Mutating a minibinder against a RelE/ParE family toxin

The target is a type II toxin-antitoxin system RelE/ParE family toxin from Enterococcus cecorum.

Target sequence: MKEYQVIITESAIENLEDIYEYIALKLQSPNVTSSLYQKIKRAIFSLNVMPFRYKMTDIEPGRSQGLHQMRVENYYVFYLIIANKVYVTNILYCHPDISARLTQDEEK

Starting binder sequence: SDEDEALVQAILQAVREELEENGSIDTELAEEYLKQVRKMAKGESDPFKRMFYEAVESLIEAVLKQ

This is the structural model for those sequences.
């Protein structure tokens, strides 16, 4: 029903490009890398509808400040919803150790 | 630092309120906020606080390009 303008920040674009380069180098498989890249982009633009459907991050201070996270494969896409816009601010690798640590200790 | 974190949180809240109420933020104010957030992000060693500061930095940069 309500539609949002999705804005991918310059920093998030750089994150995507870094991810593409890292995976392309590591896997040496352009098809797998391109498929992942397109999947992330498609998920980002889907946030134009119902962007609140993904939870806020479990990571403080982001959680209390309304930073949402959406998982795509092994990556988290972070975004803020302000007025009628969705600002995609960061795209980071979902390291299993980081997720486990954040729910347990460093949020003192 | 905890003081830096509180300042970045206050900056985000101020930017959010201006965008929600006015649809924009004063350019000089946004540029000052950006300068402060960039400095704090560069000096922050905690990767999770730094990720948050970088998110706020990215937001302000995007708003300034609007």
């Amino acid at each position: 029903m309500k539609e949002y303008q999705v804005i991918i920040t310059e920093s998030a674009i750089e994150n995507l490009e870094d991810i593409y380069e890292y995976i392309a180098l590591k896997l040496q498989s352009p098809n797998v890398t391109s498929s992942l890249y397109q999947k992330i982009k498609r998920a980002i633009f889907s946030l134009n509808v119902m962007p609140f459907r993904y939870k806020m991050t479990d990571i403080e201070p982001g959680r209390s400040q309304g930073l949402h996270q959406m998982r795509v494969e092994n990556y988290y896409v972070f975004y803020l919803i302000i007025a009628n816009k969705v600002y995609v601010t960061n795209i980071l690798y979902c390291h299993p150790d980081i997720s486990a640590r954040l729910t347990q200790d460093e949020e003192k | 630092s905890d003081e830096d974190e509180a300042l970045v949180q206050a900056i985000l809240q101020a930017v959010r309120e201006e965008l929600e109420e006015n649809g924009s933020i004063d350019t000089e104010l946004a540029e000052e906020y950006l300068k402060q957030v960039r400095k704090m992000a560069k000096g922050e060693s905690d990767p999770f606080k730094r990720m948050f500061y970088e998110a706020v930095e990215s937001l302000i940069e995007a708003v300034l390009k609007q």

All structures and effects on binding described here are computed predictions, not laboratory measurements.

Q: Binder D46 sits in a loop, without steady target contact. Does D to K at position 46 make a better or a worse predicted binder?

A: A better one, and this mutant becomes the incumbent. K46 makes no steady contact either. Elsewhere, binder Q9 gains a hydrogen bond to target Q65, and binder F48 loses target I98. The contacts offer no clear explanation.

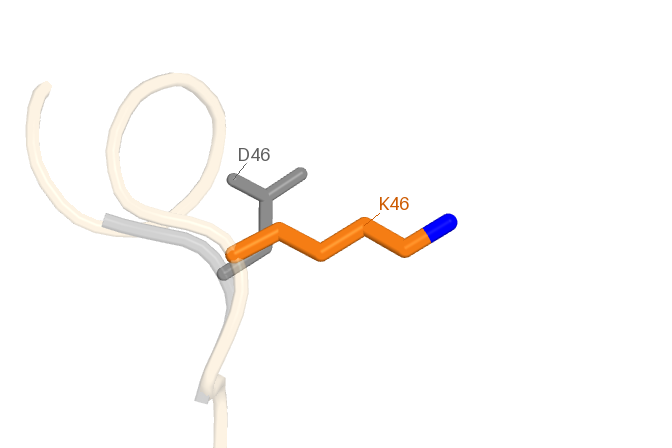
D to K at position 46, with the old side chain gray and the new one orange; target residues, otherwise blue, are too distant to appear. Throughout, dashed lines are the polar contacts of just the one model drawn; some don't hold up in repeat predictions, and the text doesn't count them.

Q: Binder F48, in helix 3, rests against target I59, R101 and L102. If I introduce F to L at position 48, does predicted binding go down?

A: Yes, it drops. Leucine keeps target I59 and R101 but loses L102, although binder M51 picks up target L92. Leucine may cover this patch less well than a flat ring.

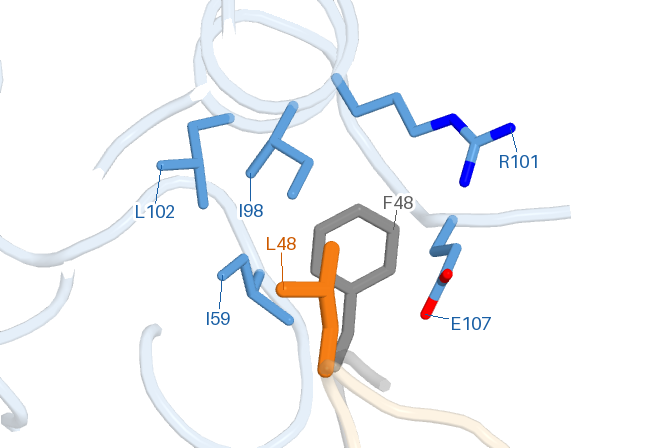
F to L at position 48, with target I59, I98, R101 and L102.

Q: Binder R16, in helix 1, hydrogen-bonds to the backbone of target Q65 and I81 and touches I82. Binder L59, in helix 3, meets target L80, I82 and Y87. Up, down or flat: how does R to Q at position 16 with L to I at position 59 affect predicted binding?

A: Down. Glutamine keeps only target I82, isoleucine keeps leucine's partners and adds target T89, and the binder shifts. Losing the long arginine's backbone bonds is a plausible cause, but neither mutation is tested alone.

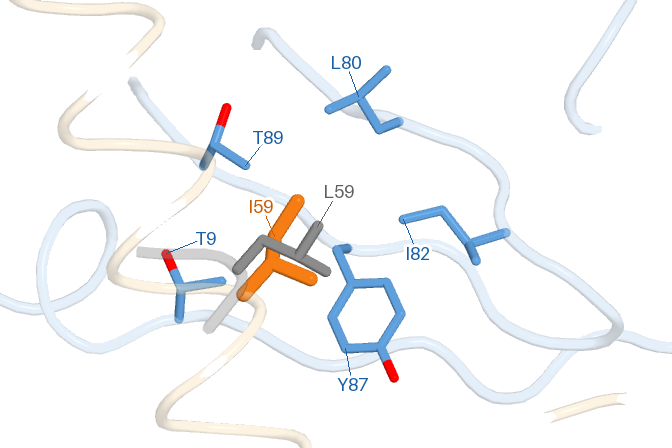
L to I at position 59, with target L80, I82, Y87 and T89.

Q: Binder K39, in helix 2, has no lasting target contact. Is K to R at position 39 expected to give a better or a worse binder?

A: Neither; it stays comparable, and the incumbent remains. Arginine keeps the positive charge and also finds no steady partner, which probably explains the tolerance.

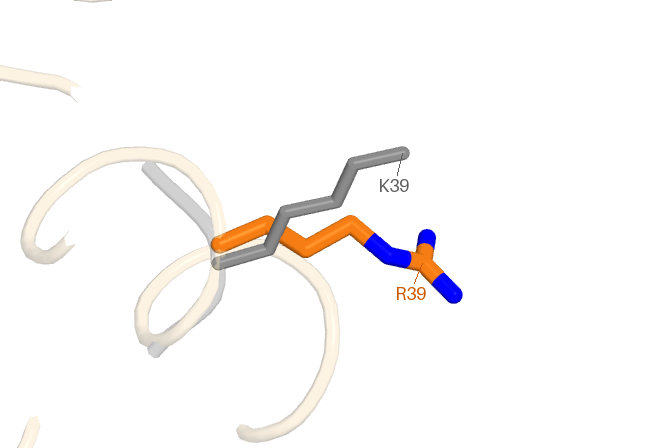
K to R at position 39, with no target residue near enough to draw.

Q: Binder E18, in helix 1, also lacks a steady target partner. If I introduce E to D at position 18, does modelled binding go down?

A: No, it holds steady, and the mutation is not kept. The shorter acid stays out of the interface. Binder S58 loses its bond to the backbone of target T89, apparently at little cost.

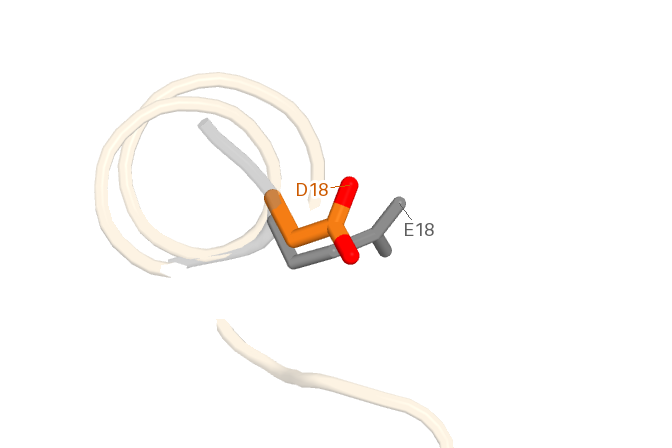
E to D at position 18, with no target residue in range.

Q: Binder F48 contacts target I59, R101 and L102. Up, down or flat: what does F to Y at position 48 do to predicted binding?

A: Flat, so phenylalanine stays. Tyrosine retains only target I59, yet avoids the penalty seen with leucine. Aromatic shape may matter here, though the contacts do not explain the difference.

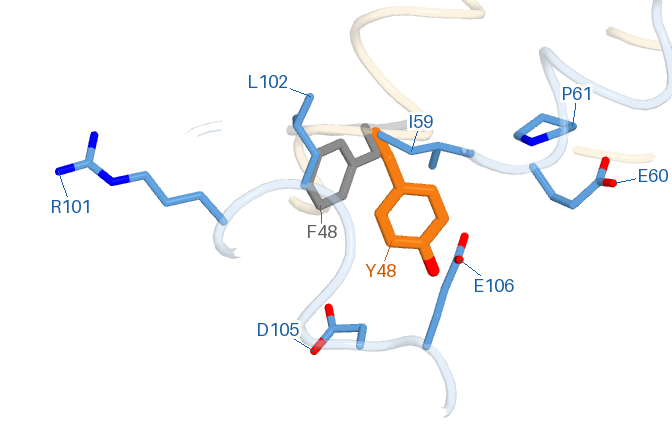
F to Y at position 48, with target I59, P61, R101 and L102.

Q: Binder S58, in helix 3, lies against target T9 and T89 and hydrogen-bonds to target S11 and the T89 backbone. Does S to I at position 58 make a better or a worse predicted binder?

A: A worse one. Isoleucine touches the same residues without those hydrogen bonds. Its branched side chain may be too bulky for this closely fitting spot.

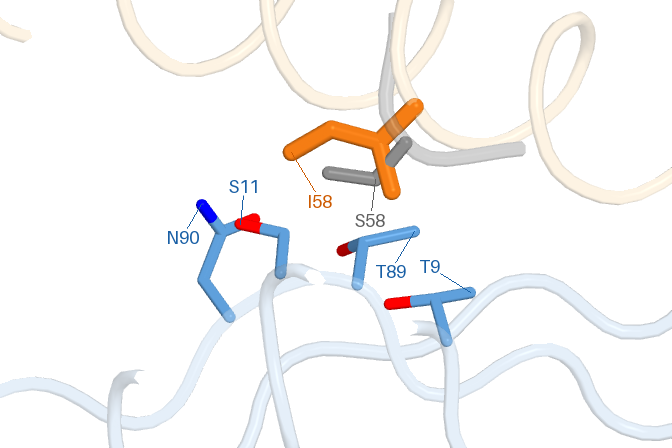
S to I at position 58, with target T9, S11 and T89.

Q: Binder E5, in helix 1, touches target P61, and binder V63, in helix 3, touches target Y87. If I introduce E to A at position 5 and V to M at position 63, does predicted binding go down?

A: Yes, it drops sharply. Alanine has no steady contact, methionine only grazes target Y87, and binder Q66 loses a hydrogen bond to target K85. Both ends of the binder seem to loosen, and either mutation could be responsible.

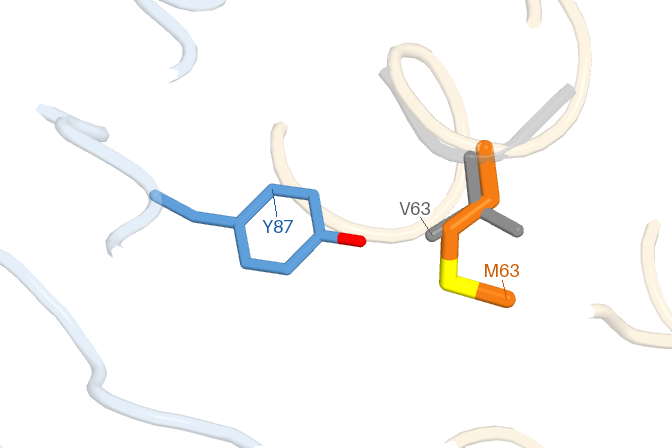
V to M at position 63, with target Y87.

Q: Binder F48 meets target I59, R101 and L102, while binder L59 meets target L80, I82 and Y87. Up, down or flat: how does F to L at position 48 with L to M at position 59 affect computed binding?

A: Down. The new leucine touches target I59, L102 and E106, and methionine keeps its predecessor's partners. The mutation at position 48 is unfavorable alone, so it may account for the drop.

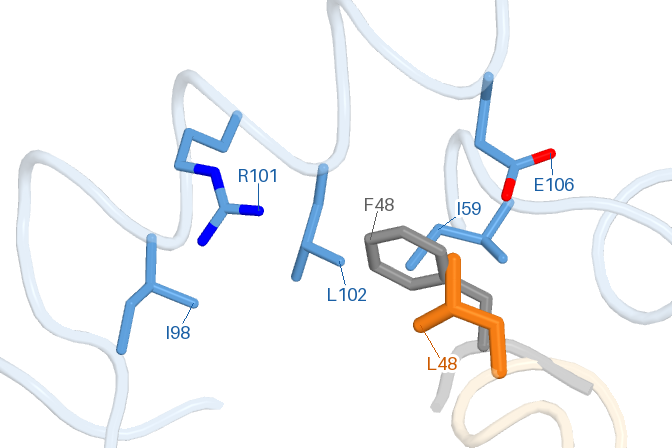
F to L at position 48, with target I59, R101, L102 and E106.

Q: Binder S58 sits against target T9 and T89, bonding to target S11 and the T89 backbone. Is S to E at position 58 predicted to give a better or a worse binder?

A: A far worse one. Glutamate touches these residues but forms neither bond, and binder A62 loses target T9. As with isoleucine, size is a likely problem, perhaps compounded by partly burying a charge.

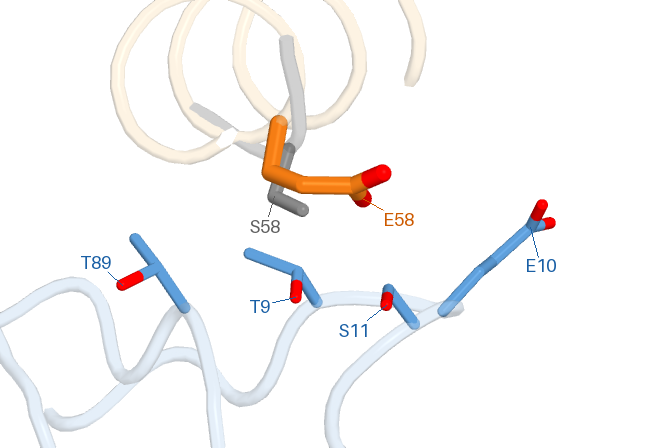
S to E at position 58, with target T9, E10, S11 and T89.

Q: Binder Q9, in helix 1, touches target P61 and hydrogen-bonds to target Q65. Binder S58 engages target T9, S11 and T89. If I introduce Q to V at position 9 and S to A at position 58, does predicted binding go down?

A: No, it goes up, and both mutations join K46 in the new incumbent. Valine still touches target P61 and Q65, alanine touches target T9 and T89, and binder M51 gains target N90. The old side chains' hydrogen bonds are gone, suggesting that compact nonpolar packing can replace them. Neither mutation can be credited separately.

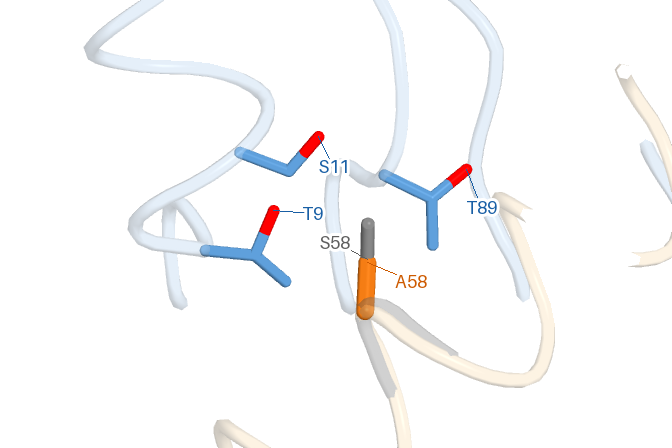
S to A at position 58, with target T9, S11 and T89.

Q: Binder E20, in helix 1, contacts target A83, and binder E54, in helix 3, brushes target N90. Up, down or flat: how does E to Q at position 20 with E to D at position 54 affect modelled binding?

A: Flat, and neither is kept. Glutamine only skims target I82 and A83, while aspartate stays in faint contact with target N90. Both positions appear peripheral.

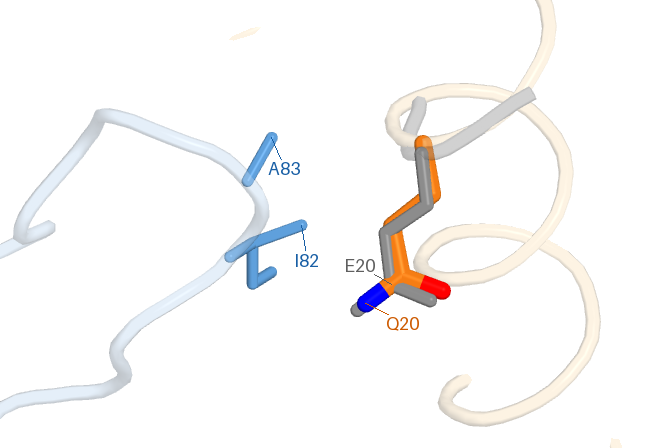
E to Q at position 20, with target I82 and A83.

Q: Binder L12, in helix 1, touches target Q65, and the incumbent's F48 covers target I59, I98, R101 and L102. Does L to H at position 12 with F to G at position 48 make a better or a worse predicted binder?

A: Neither; it stays comparable, and the incumbent stands. Glycine makes only glancing contacts, but histidine hydrogen-bonds to target Q65 and reaches target L80. These gains may offset the missing ring, or the ring may be less essential than the leucine mutants suggest.

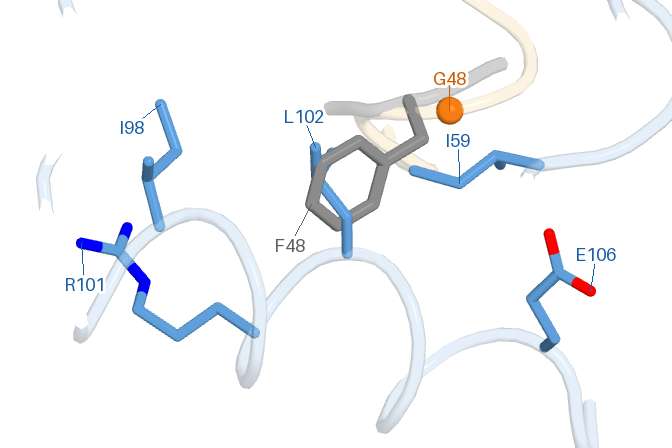
F to G at position 48, with target I59, I98, R101 and L102.

Q: Binder Q13, in helix 1, grazes target Q65, and binder K46 has no steady partner. If I introduce Q to A at position 13 and K to H at position 46, does computed binding go down?

A: No, it holds steady, and neither is carried forward. Alanine has no lasting contact, while histidine lies against target E106 and hydrogen-bonds to it. A bond at the rim may add little because water competes for it.

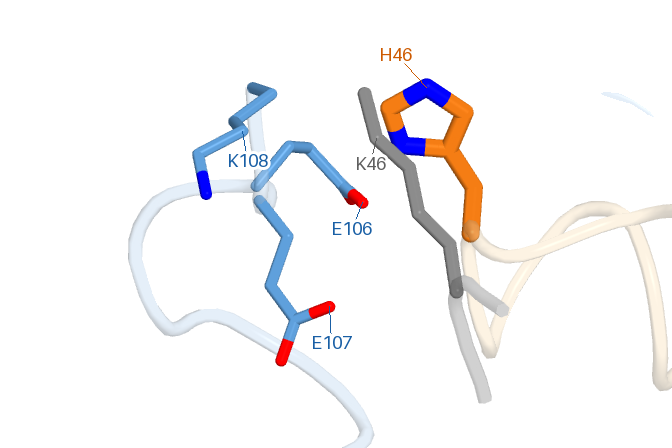
K to H at position 46, with target E106, E107 and K108.

Q: Binder L19, in helix 1, leans on target I82. Up, down or flat: what does L to R at position 19 do to predicted binding?

A: Down. Arginine keeps target I82 and hydrogen-bonds to target Y87, but brings its positive charge near target K85. Repulsion probably outweighs the new bond.

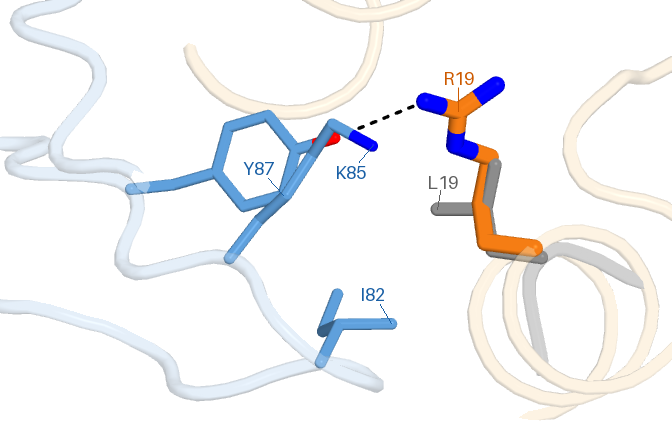
L to R at position 19, with target I82, K85 and Y87.

Q: In helix 3, binder A55 touches target T89, and binder L59 meets target L80, I82 and Y87. Does A to F at position 55 with L to F at position 59 make a better or a worse predicted binder?

A: A far worse one, and it sits differently on the target. Binder F55 now meets target L16, Y37, K41, I44 and F45, while binder F59 meets target I8, T9, E10 and I13. The original site probably cannot accommodate one or both rings.

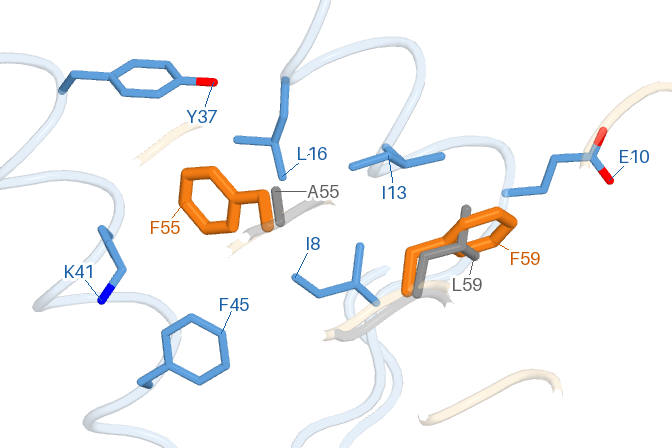
A to F at position 55 and L to F at position 59, with the old binder overlaid on the new pose near target I8, I13, Y37 and F45.

Q: Binder F48 covers target I59, I98, R101 and L102, and binder M51, a helical turn along, contacts target L67, F78 and N90. If I introduce F to D at position 48 and M to L at position 51, does predicted binding go down?

A: Yes, it drops steeply. Neither new residue holds a steady contact, and the binder shifts. A charge facing a largely hydrophobic patch and leucine's shorter reach could both contribute.

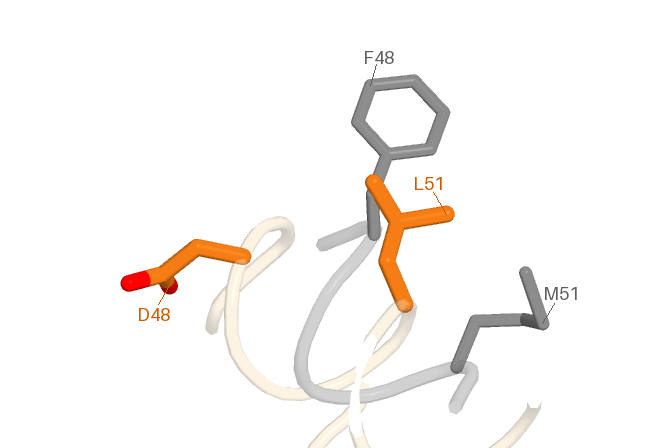
F to D at position 48 and M to L at position 51, with the old binder overlaid on the new pose and no target residue in range.

Q: Binder V63 rests on target Y87. Up, down or flat: how does V to A at position 63 affect expected binding?

A: Flat, so valine stays. Alanine gives up the contact, which therefore seems dispensable. The earlier paired mutant's large drop more likely involves methionine's bulk here, the loss of binder E5, or both.

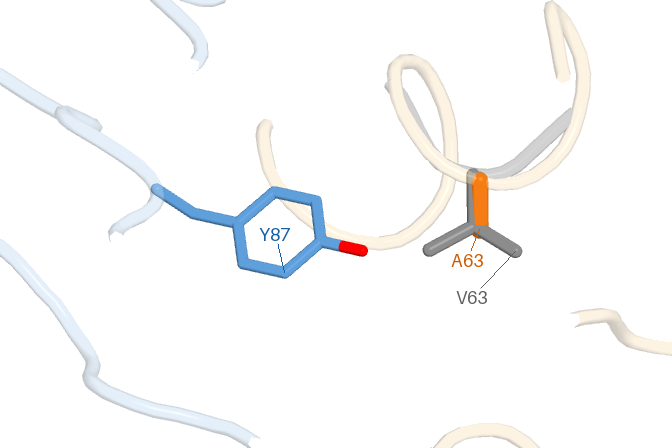
V to A at position 63, with target Y87.

Q: Binder E54 only just reaches target N90. Does E to D at position 54 alone make a better or a worse predicted binder?

A: Neither; it stays comparable, and the incumbent remains. Aspartate keeps both the charge and the faint contact, so side-chain length seems to matter little here.

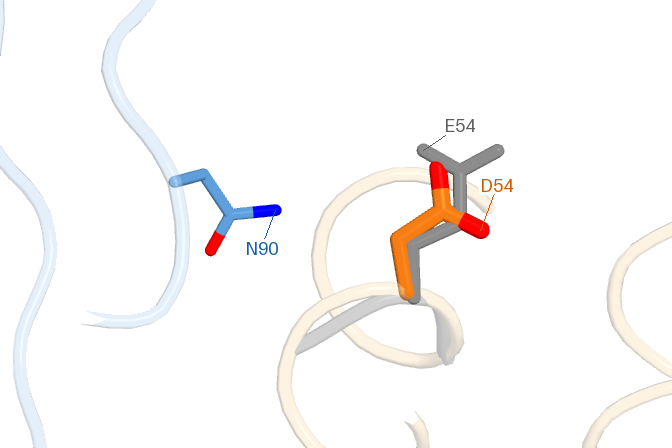
E to D at position 54, with target N90.

The best design overall carries Q to V at position 9, D to K at position 46 and S to A at position 58. It is predicted to bind far better than the starting binder, and its interface is modelled with confidence.

Final binder sequence: SDEDEALVVAILQAVREELEENGSIDTELAEEYLKQVRKMAKGESKPFKRMFYEAVEALIEAVLKQ

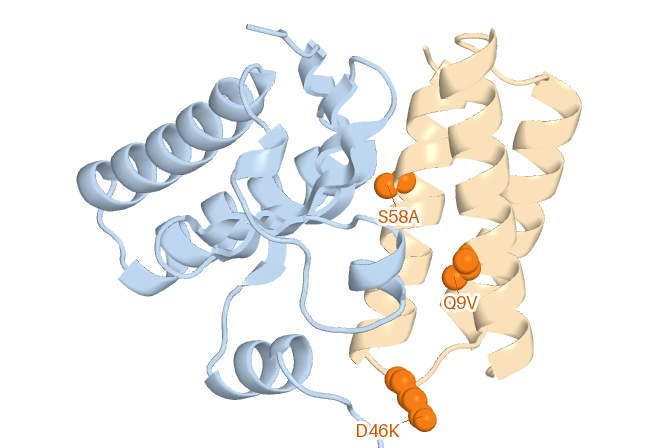
The final complex, with the target pale blue, the binder pale orange and the side chains that differ from the start as orange spheres.

Against this target, the predictions favor a mostly hydrophobic face on binder helix 3, with carefully matched side-chain sizes. An aromatic residue at position 48 suits the patch around target I59 and L102, although glycine is tolerated alongside histidine at position 12. Binder M51 reaches target L67 and F78, binder F52 covers target P61, G62 and Q65, and binder L59 fits against target L80, I82 and Y87. Positions 55 and 58, close to target T89, appear to need small residues such as alanine. At the helix end, binder K65 forms a salt bridge with target E10, though neither it nor F52 is tested by mutation.

On binder helix 1, the favored design has valine at position 9 beside target P61 and Q65, arginine at position 16 to reach the target backbone, and leucine at position 19 against target I82. In the loop, lysine is favored over aspartate at position 46.

The predictions argue against bulk or negative charge at binder position 58, leucine at position 48 and positive charge near target K85. They also disfavor the paired changes that put rings at positions 55 and 59, aspartate at 48 with leucine at 51, alanine at 5 with methionine at 63, and glutamine at 16 with isoleucine at 59. Overall, they favor good fit and compatible charge over extra hydrogen bonds.